The target was a TonB C-terminal domain-containing protein from Sphingomonas.

Target sequence: MLVLTALAFLAQEEPDQTVTTAPRPIHGEPWITDRDYPPEAGRNRVRTTVRIALQVGEEGEVTGCRIIRSGGTRLLDHETCRLVSKRARFTPAIGPAGSFTAEYQTTIHWPPRARR

Starting minibinder sequence: MEKEVKIFIDEDGNLWVVIEFPPERRETEDGIEYLYRDVLFVYDPKTKEARYTVFYLKKEAEDAEEYIIYSEEEYYPKNLEELLKKVKEFLKQ

A model of the two together, with the target as the first chain:
Amino acid sequence: MLVLTALAFLAQEEPDQTVTTAPRPIHGEPWITDRDYPPEAGRNRVRTTVRIALQVGEEGEVTGCRIIRSGGTRLLDHETCRLVSKRARFTPAIGPAGSFTAEYQTTIHWPPRARR
Amino acid sequence: MEKEVKIFIDEDGNLWVVIEFPPERRETEDGIEYLYRDVLFVYDPKTKEARYTVFYLKKEAEDAEEYIIYSEEEYYPKNLEELLKKVKEFLKQ
């Protein structure tokens, strides 16, 4: 019977278990307004959503935008990313070595939901 | 492989022009990427402000729903004439 030397795992670098704070929006969502809804061929402004991942830099600025789920057209997706990237501000992600670049995922509703 | 061009007038009278170019297929260490370039033009006739944005995006499959907008370049032509000159330049590509 072989004795398992699991202690070798204790010698390697464990994943960082200290608290890591995720990016948080400073002024909250939504970042868009009803007037921001881009036109489509015809006048049907169907209700839809765009799911995005924002890259949040070490100073809380948005440095990138990835479309996770399209809202139905690239026009709407592009305007979503453009507007949110210009308007959103964050506290940055914080880890043991200070701030770092991280993602913030969210769903943008078109038109924007009324607050409750 | 043909670009798509869409033109709209919104409720405020703004002119929108969208040019979507066909993708370029690129092989990378991690597989095939499909690179797209989309250009969005907007003109507000009330303020006479013009802008256009060039979006660079990539997908890992042509039918993929997820994609990355990895660069965007925004420009502010001085008037409608200069905006339309840029539209013509992209249409020639």

All structures were predicted, and every verdict on binding came from scoring those modelled interfaces, not from measurement.

## Mutant 1

The substitutions W16Y, F55Y and I69V together gave a mutant that was inferior to the starting design by the score. In the starting binder, Trp16 on strand 2 had rested against the target's Pro38, Pro39, Leu75 and Glu79. Binder Phe55 on strand 5 had covered target His78 and Arg82, and binder Ile69 on strand 6 had met target His78 and Cys81. The mutant could not be placed reliably on the target, so its contacts offered no explanation.

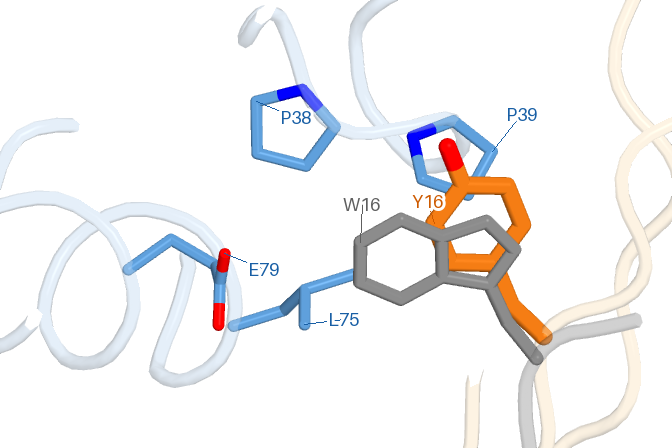
W16Y beside target Pro38, Pro39, Leu75 and Glu79, with the old side chain in gray, the new one in orange and the target's residues in blue. The close-ups each come from a single predicted structure, whose polar contacts are dashed; a bond that most other predictions lack is treated as absent in the text.

## Mutant 2

V18F, on strand 2, was far superior to the starting design by the score. Binder Val18 had reached only Leu75 of the target helix, whereas Phe18 lay against Arg74, Leu75 and His78. The larger ring probably filled space that valine had left open. Elsewhere, binder Glu65 gained contact with target Ser70, and binder Tyr67 with target His78. This mutant became the running best.

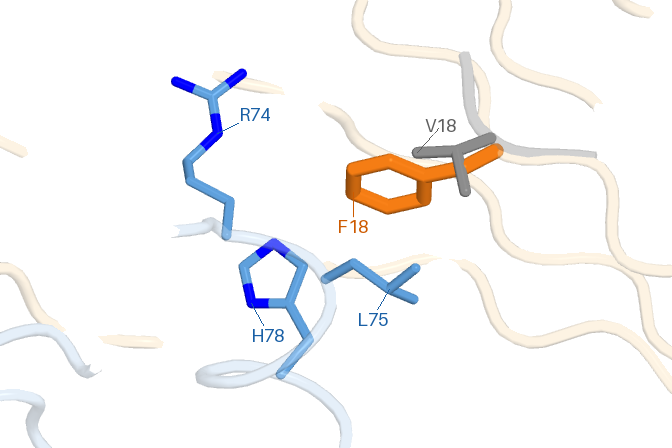
V18F with target Arg74, Leu75 and His78.

## Mutant 3

Combining W16Y, E20F and Y67I made the design far inferior to the running best by the score. Binder Glu20 had formed a salt bridge with target Arg74, while binder Tyr67 had touched target Ile67 and His78 and hydrogen-bonded to Asp77. Neither nonpolar replacement could supply those polar side-chain interactions. That was a plausible cost, but no dependable model of the complex emerged to confirm it.

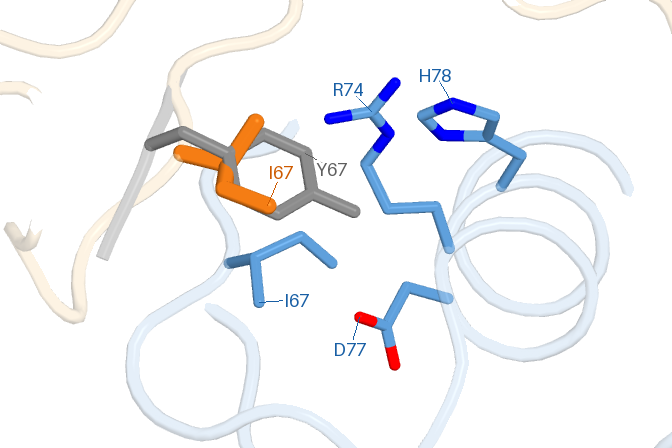
Y67I laid onto the earlier design's pose, near target Ile67, Arg74, Asp77 and His78.

## Mutant 4

On its own, I69V was inferior by the score. Binder Val69 kept the backbone hydrogen bond to target Cys65 but lost isoleucine's contacts with target His78 and Cys81. Among other shifts, the salt bridge from binder Lys6 to target Glu40 disappeared. Isoleucine's extra carbon apparently helped strand 6 reach the target helix while its backbone paired with the target strand.

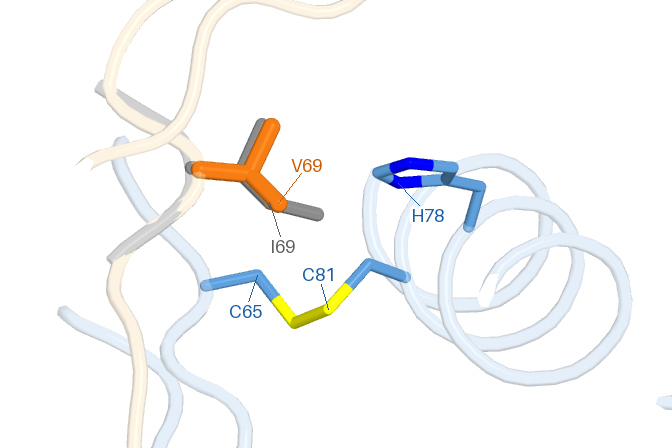
I69V with target Cys65, His78 and Cys81.

## Mutant 5

The mutant carrying D38E, F55V and Y67H proved far inferior by the score. Binder Asp38, on strand 4, had made a salt bridge to target Arg74 and a hydrogen bond to target His78, which the binder's Phe55 and Tyr67 also touched. The prediction left the mutant's position uncertain. Disturbing three neighbours of the same histidine may have been too much, although their effects could not be separated.

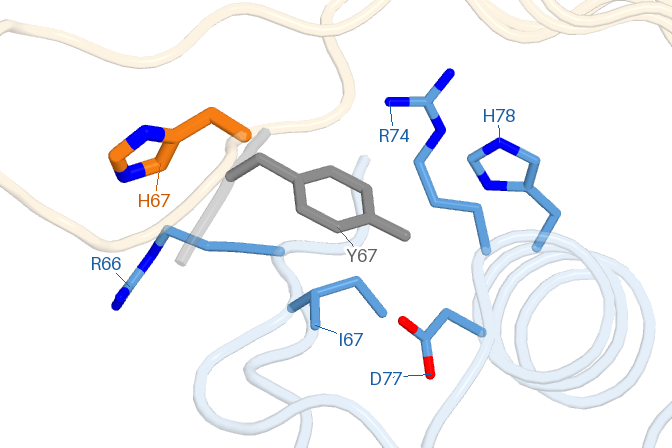
Y67H superimposed on the earlier design's pose, with target Arg66, Ile67, Arg74, Asp77 and His78.

## Mutant 6

With E20W, R51K and F55D, the design was far inferior to the running best by the score. The binder's Glu20 and Arg51 had formed salt bridges with target Arg74 and Glu79, respectively. No trustworthy arrangement was found for the mutant. On chemical grounds, tryptophan could not replace the charge at binder position 20, and aspartate at position 55 would have exchanged an aromatic surface for a negative charge near target Glu79.

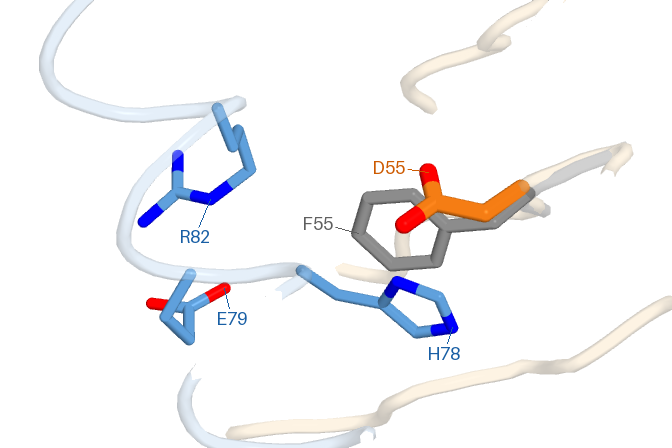
F55D laid onto the earlier design's pose, beside target His78, Glu79 and Arg82.

## Mutant 7

R51M, F55Y and E65N yielded a mutant that was inferior by the score. Binder Met51 gave up the salt bridge to target Glu79 and only grazed Arg82, while binder Tyr55 kept contact with target His78 but not Arg82. In a binder loop, Asn65 made a backbone hydrogen bond to target Ser70 in place of glutamate's contacts with Arg69 and Ser70. The losses along the helix may have outweighed that new bond.

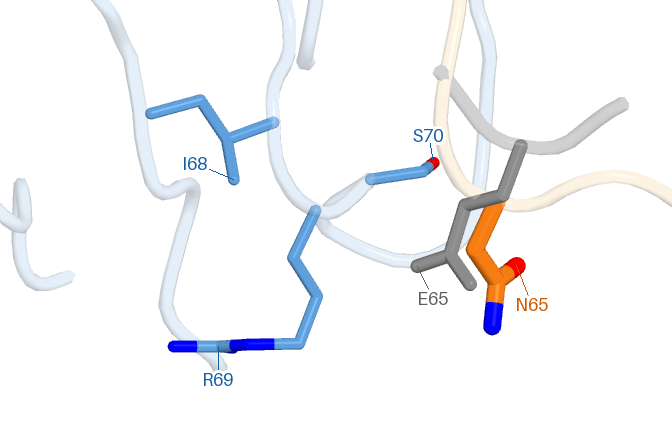
E65N with target Ile68, Arg69 and Ser70.

## Mutant 8

Shortening an acidic side chain on strand 2 through E20D left the design inferior by the score. Binder Asp20 still formed the salt bridge to target Arg74, but no longer lay against that residue as glutamate had. Charge alone therefore seemed insufficient, and glutamate's additional methylene group probably supplied useful packing.

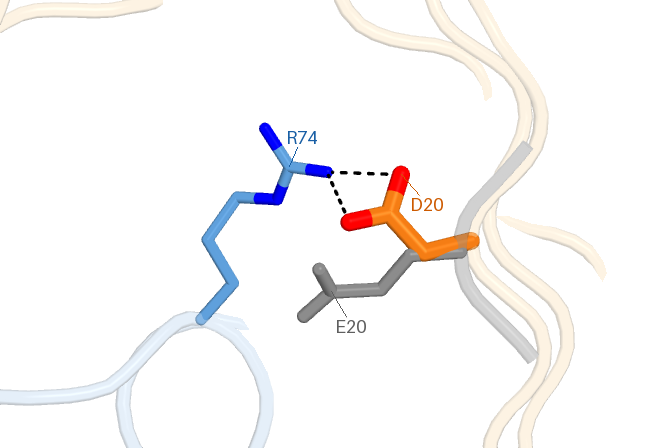
E20D beside target Arg74.

## Mutant 9

Together, F18L, Y36M and E72N were far inferior by the score. Where binder Phe18 had covered target Arg74, Leu75 and His78, Leu18 merely brushed His78. Binder Met36 lost tyrosine's contact with target Arg74, and binder Asn72 did not retain glutamate's marginal contacts with target Cys81 and Arg82. Given the earlier gain from V18F, removal of that ring was a likely contributor, though it was not isolated here.

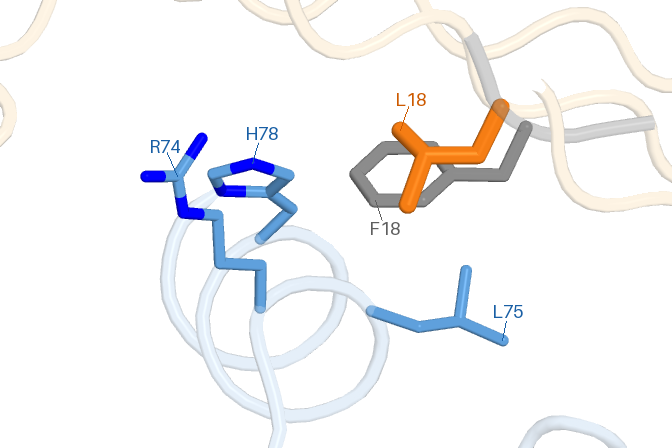
F18L with target Arg74, Leu75 and His78.

## Mutant 10

Introducing W16Y, L40K and I68D produced a design far inferior by the score. Binder Tyr16 had no consistent contact with the target, while binder Asp68 touched target Arg66 as isoleucine had. On binder strand 4, Leu40 had sat against target Leu75 and Glu79. Lys40 instead formed a salt bridge with Glu79 and approached the positively charged target Arg82, and binder Arg51 lost its own bridge to Glu79. The lysine may thus have sacrificed nonpolar packing only to displace an existing ion pair.

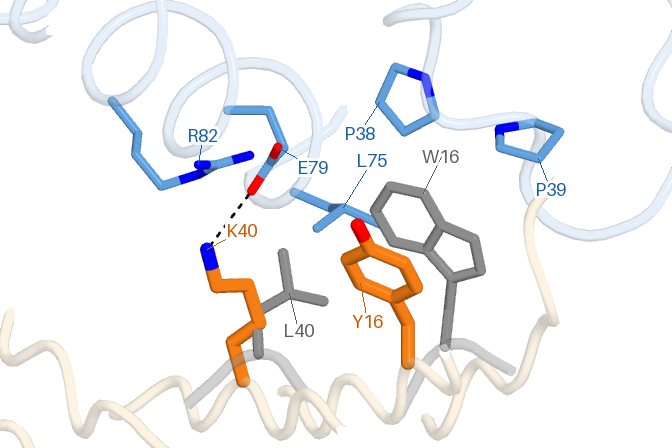
L40K and W16Y with target Pro38, Pro39, Leu75, Glu79 and Arg82.

## Mutant 11

The combination of W16Y, E72F and E74D was superior by the score. On binder strand 6, Glu72 had scarcely reached the target, but Phe72 lay against the target's Arg82, Ser85 and Lys86. Binder Asp74 preserved the salt bridges to target Arg82 and Lys86 and added packing against Arg82. Binder Tyr16 kept only target Pro38 from tryptophan's former partners.

Arginine and lysine have long hydrocarbon stems on which a ring can rest, so the new packing on the helix plausibly outweighed the contacts lost at position 16. No substitution could be credited alone, and all three joined V18F in the running best.

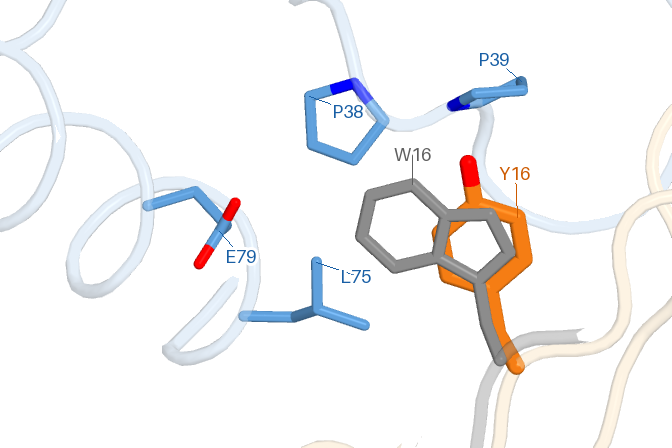
W16Y with target Pro38, Pro39, Leu75 and Glu79.

## Mutant 12

Y67W, on strand 6, was inferior to the new running best by the score. Binder Trp67 kept the backbone hydrogen bond and packing with target Ile67. It also touched target Arg74, but lost tyrosine's contact with His78 and hydrogen bond to Asp77. The smaller, hydroxyl-bearing ring seemed better suited to this site between the target's strand and helix.

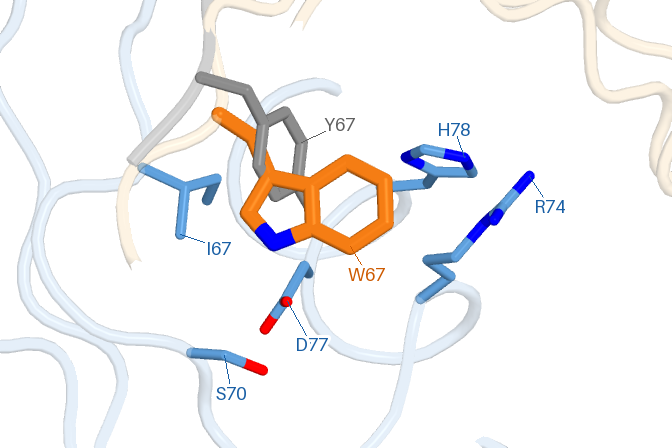
Y67W among target Ile67, Ser70, Arg74, Asp77 and His78.

## Mutant 13

F55Y, I68W and I69V left the design about level with the running best by the score. Binder Tyr55 retained contact with target His78 and Arg82 and added a hydrogen bond to Glu79. Binder Trp68 found no partner beyond target Arg66. Binder Val69 kept its backbone bond to target Cys65 and its contact with Cys81, but lost Ile67 and His78. Since I69V alone had been unfavorable earlier, the other substitutions may have offset its cost. None was carried forward.

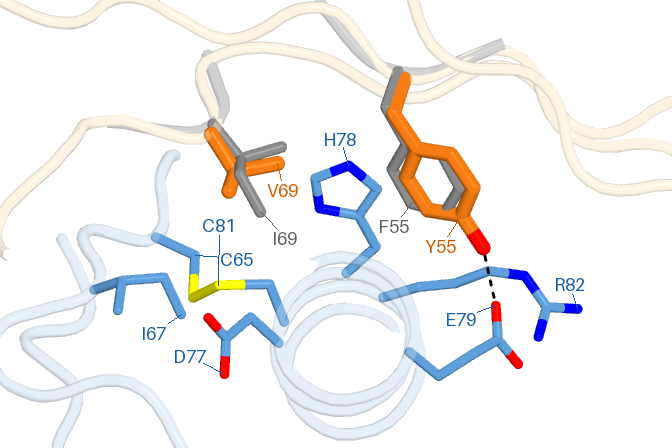
I69V and F55Y with target Cys65, Ile67, His78, Glu79, Cys81 and Arg82.

## Mutant 14

A single substitution on strand 5, L57F, made the design superior by the score. Binder Leu57 had touched only target His78, whereas Phe57 spanned both Arg74 and His78. Binder Glu65 also gained contacts with target Arg69 and Ser70, including a hydrogen bond to the Ser70 backbone, although binder Tyr67 lost its bond to target Asp77. As at position 18, a ring appeared to cover the helix more fully than an aliphatic side chain. L57F was added to the running best.

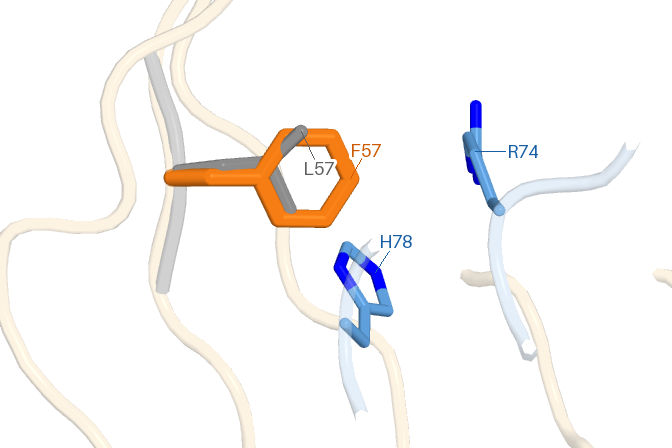
L57F with target Arg74 and His78.

## Mutant 15

The charge reversal E11K was roughly equivalent to the running best by the score. In a binder loop, Glu11 had leaned on target Arg43, which Lys11 hardly reached. The indifference to both the reversed charge and the reduced contact suggested that this position contributed little. Glu11 was retained.

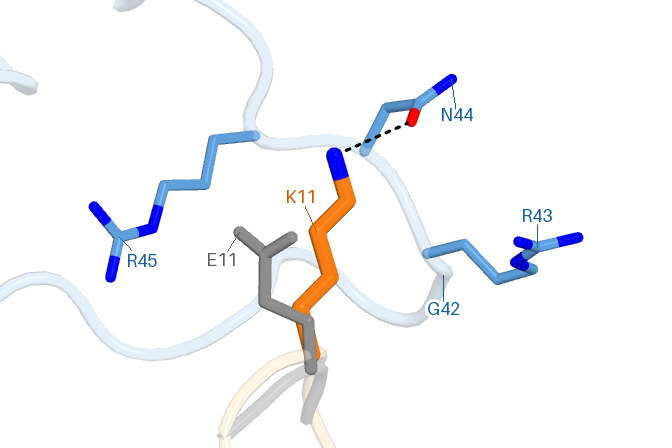
E11K near target Gly42, Arg43, Asn44 and Arg45.

## Mutant 16

With F55L, the design was inferior by the score. Binder Phe55 had spanned target His78 and Arg82, one helical turn apart, but Leu55 reached only His78. Binder Tyr67 also lost contact with target Arg74. The breadth of an aromatic ring probably helped position 55 engage both turns.

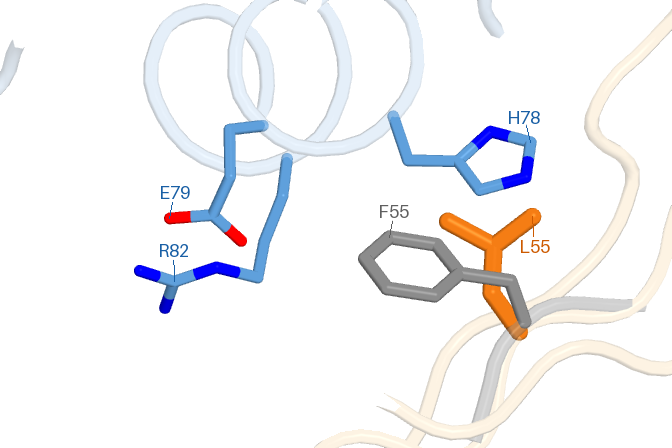
F55L with target His78, Glu79 and Arg82.

## The resulting design

The best design overall was mutant 14, which carried W16Y, V18F, L57F, E72F and E74D. It was far superior to the starting design by the score, and its interface was predicted with confidence.

Final sequence: MEKEVKIFIDEDGNLYVFIEFPPERRETEDGIEYLYRDVLFVYDPKTKEARYTVFYFKKEAEDAEEYIIYSFEDYYPKNLEELLKKVKEFLKQ

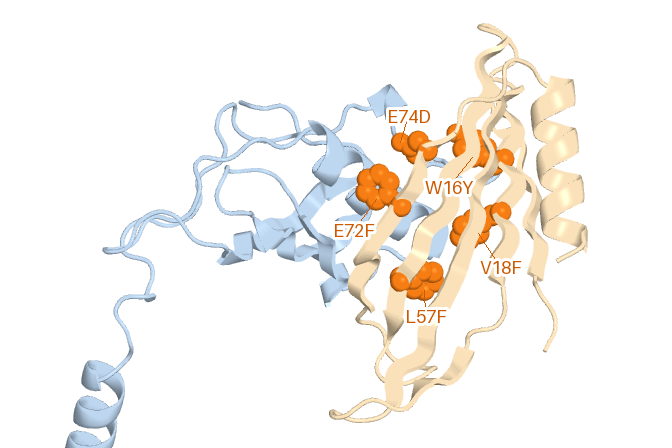
The whole final complex, with the target in pale blue, the binder in pale orange and the side chains that differ from the start as orange spheres.

Above all, the predictions favored aromatic coverage of the target helix from Arg74 to Lys86. Phenylalanines at binder positions 18 and 57, both against target Arg74 and His78, each helped as a single substitution. Binder position 55 did better with phenylalanine than leucine, and Phe72 extended the coverage to target Ser85 and Lys86 as part of a favorable combination.

Around these rings, the favored binder matched the helix's charges: Glu20 and Asp38 paired with target Arg74, Arg51 with target Glu79, and Asp74 with target Arg82 and Lys86. The binder's Tyr67 and Ile69 made backbone hydrogen bonds to target Ile67 and Cys65 while their side chains reached the helix.

The predictions argued against shortening binder Glu20 or Ile69 alone and against enlarging Tyr67 to tryptophan. Less directly, through combined substitutions, they disfavored removing the ring at position 18 or replacing the nonpolar Leu40 with lysine. Keeping a charge or a backbone bond was generally not enough when the packing around it was lost.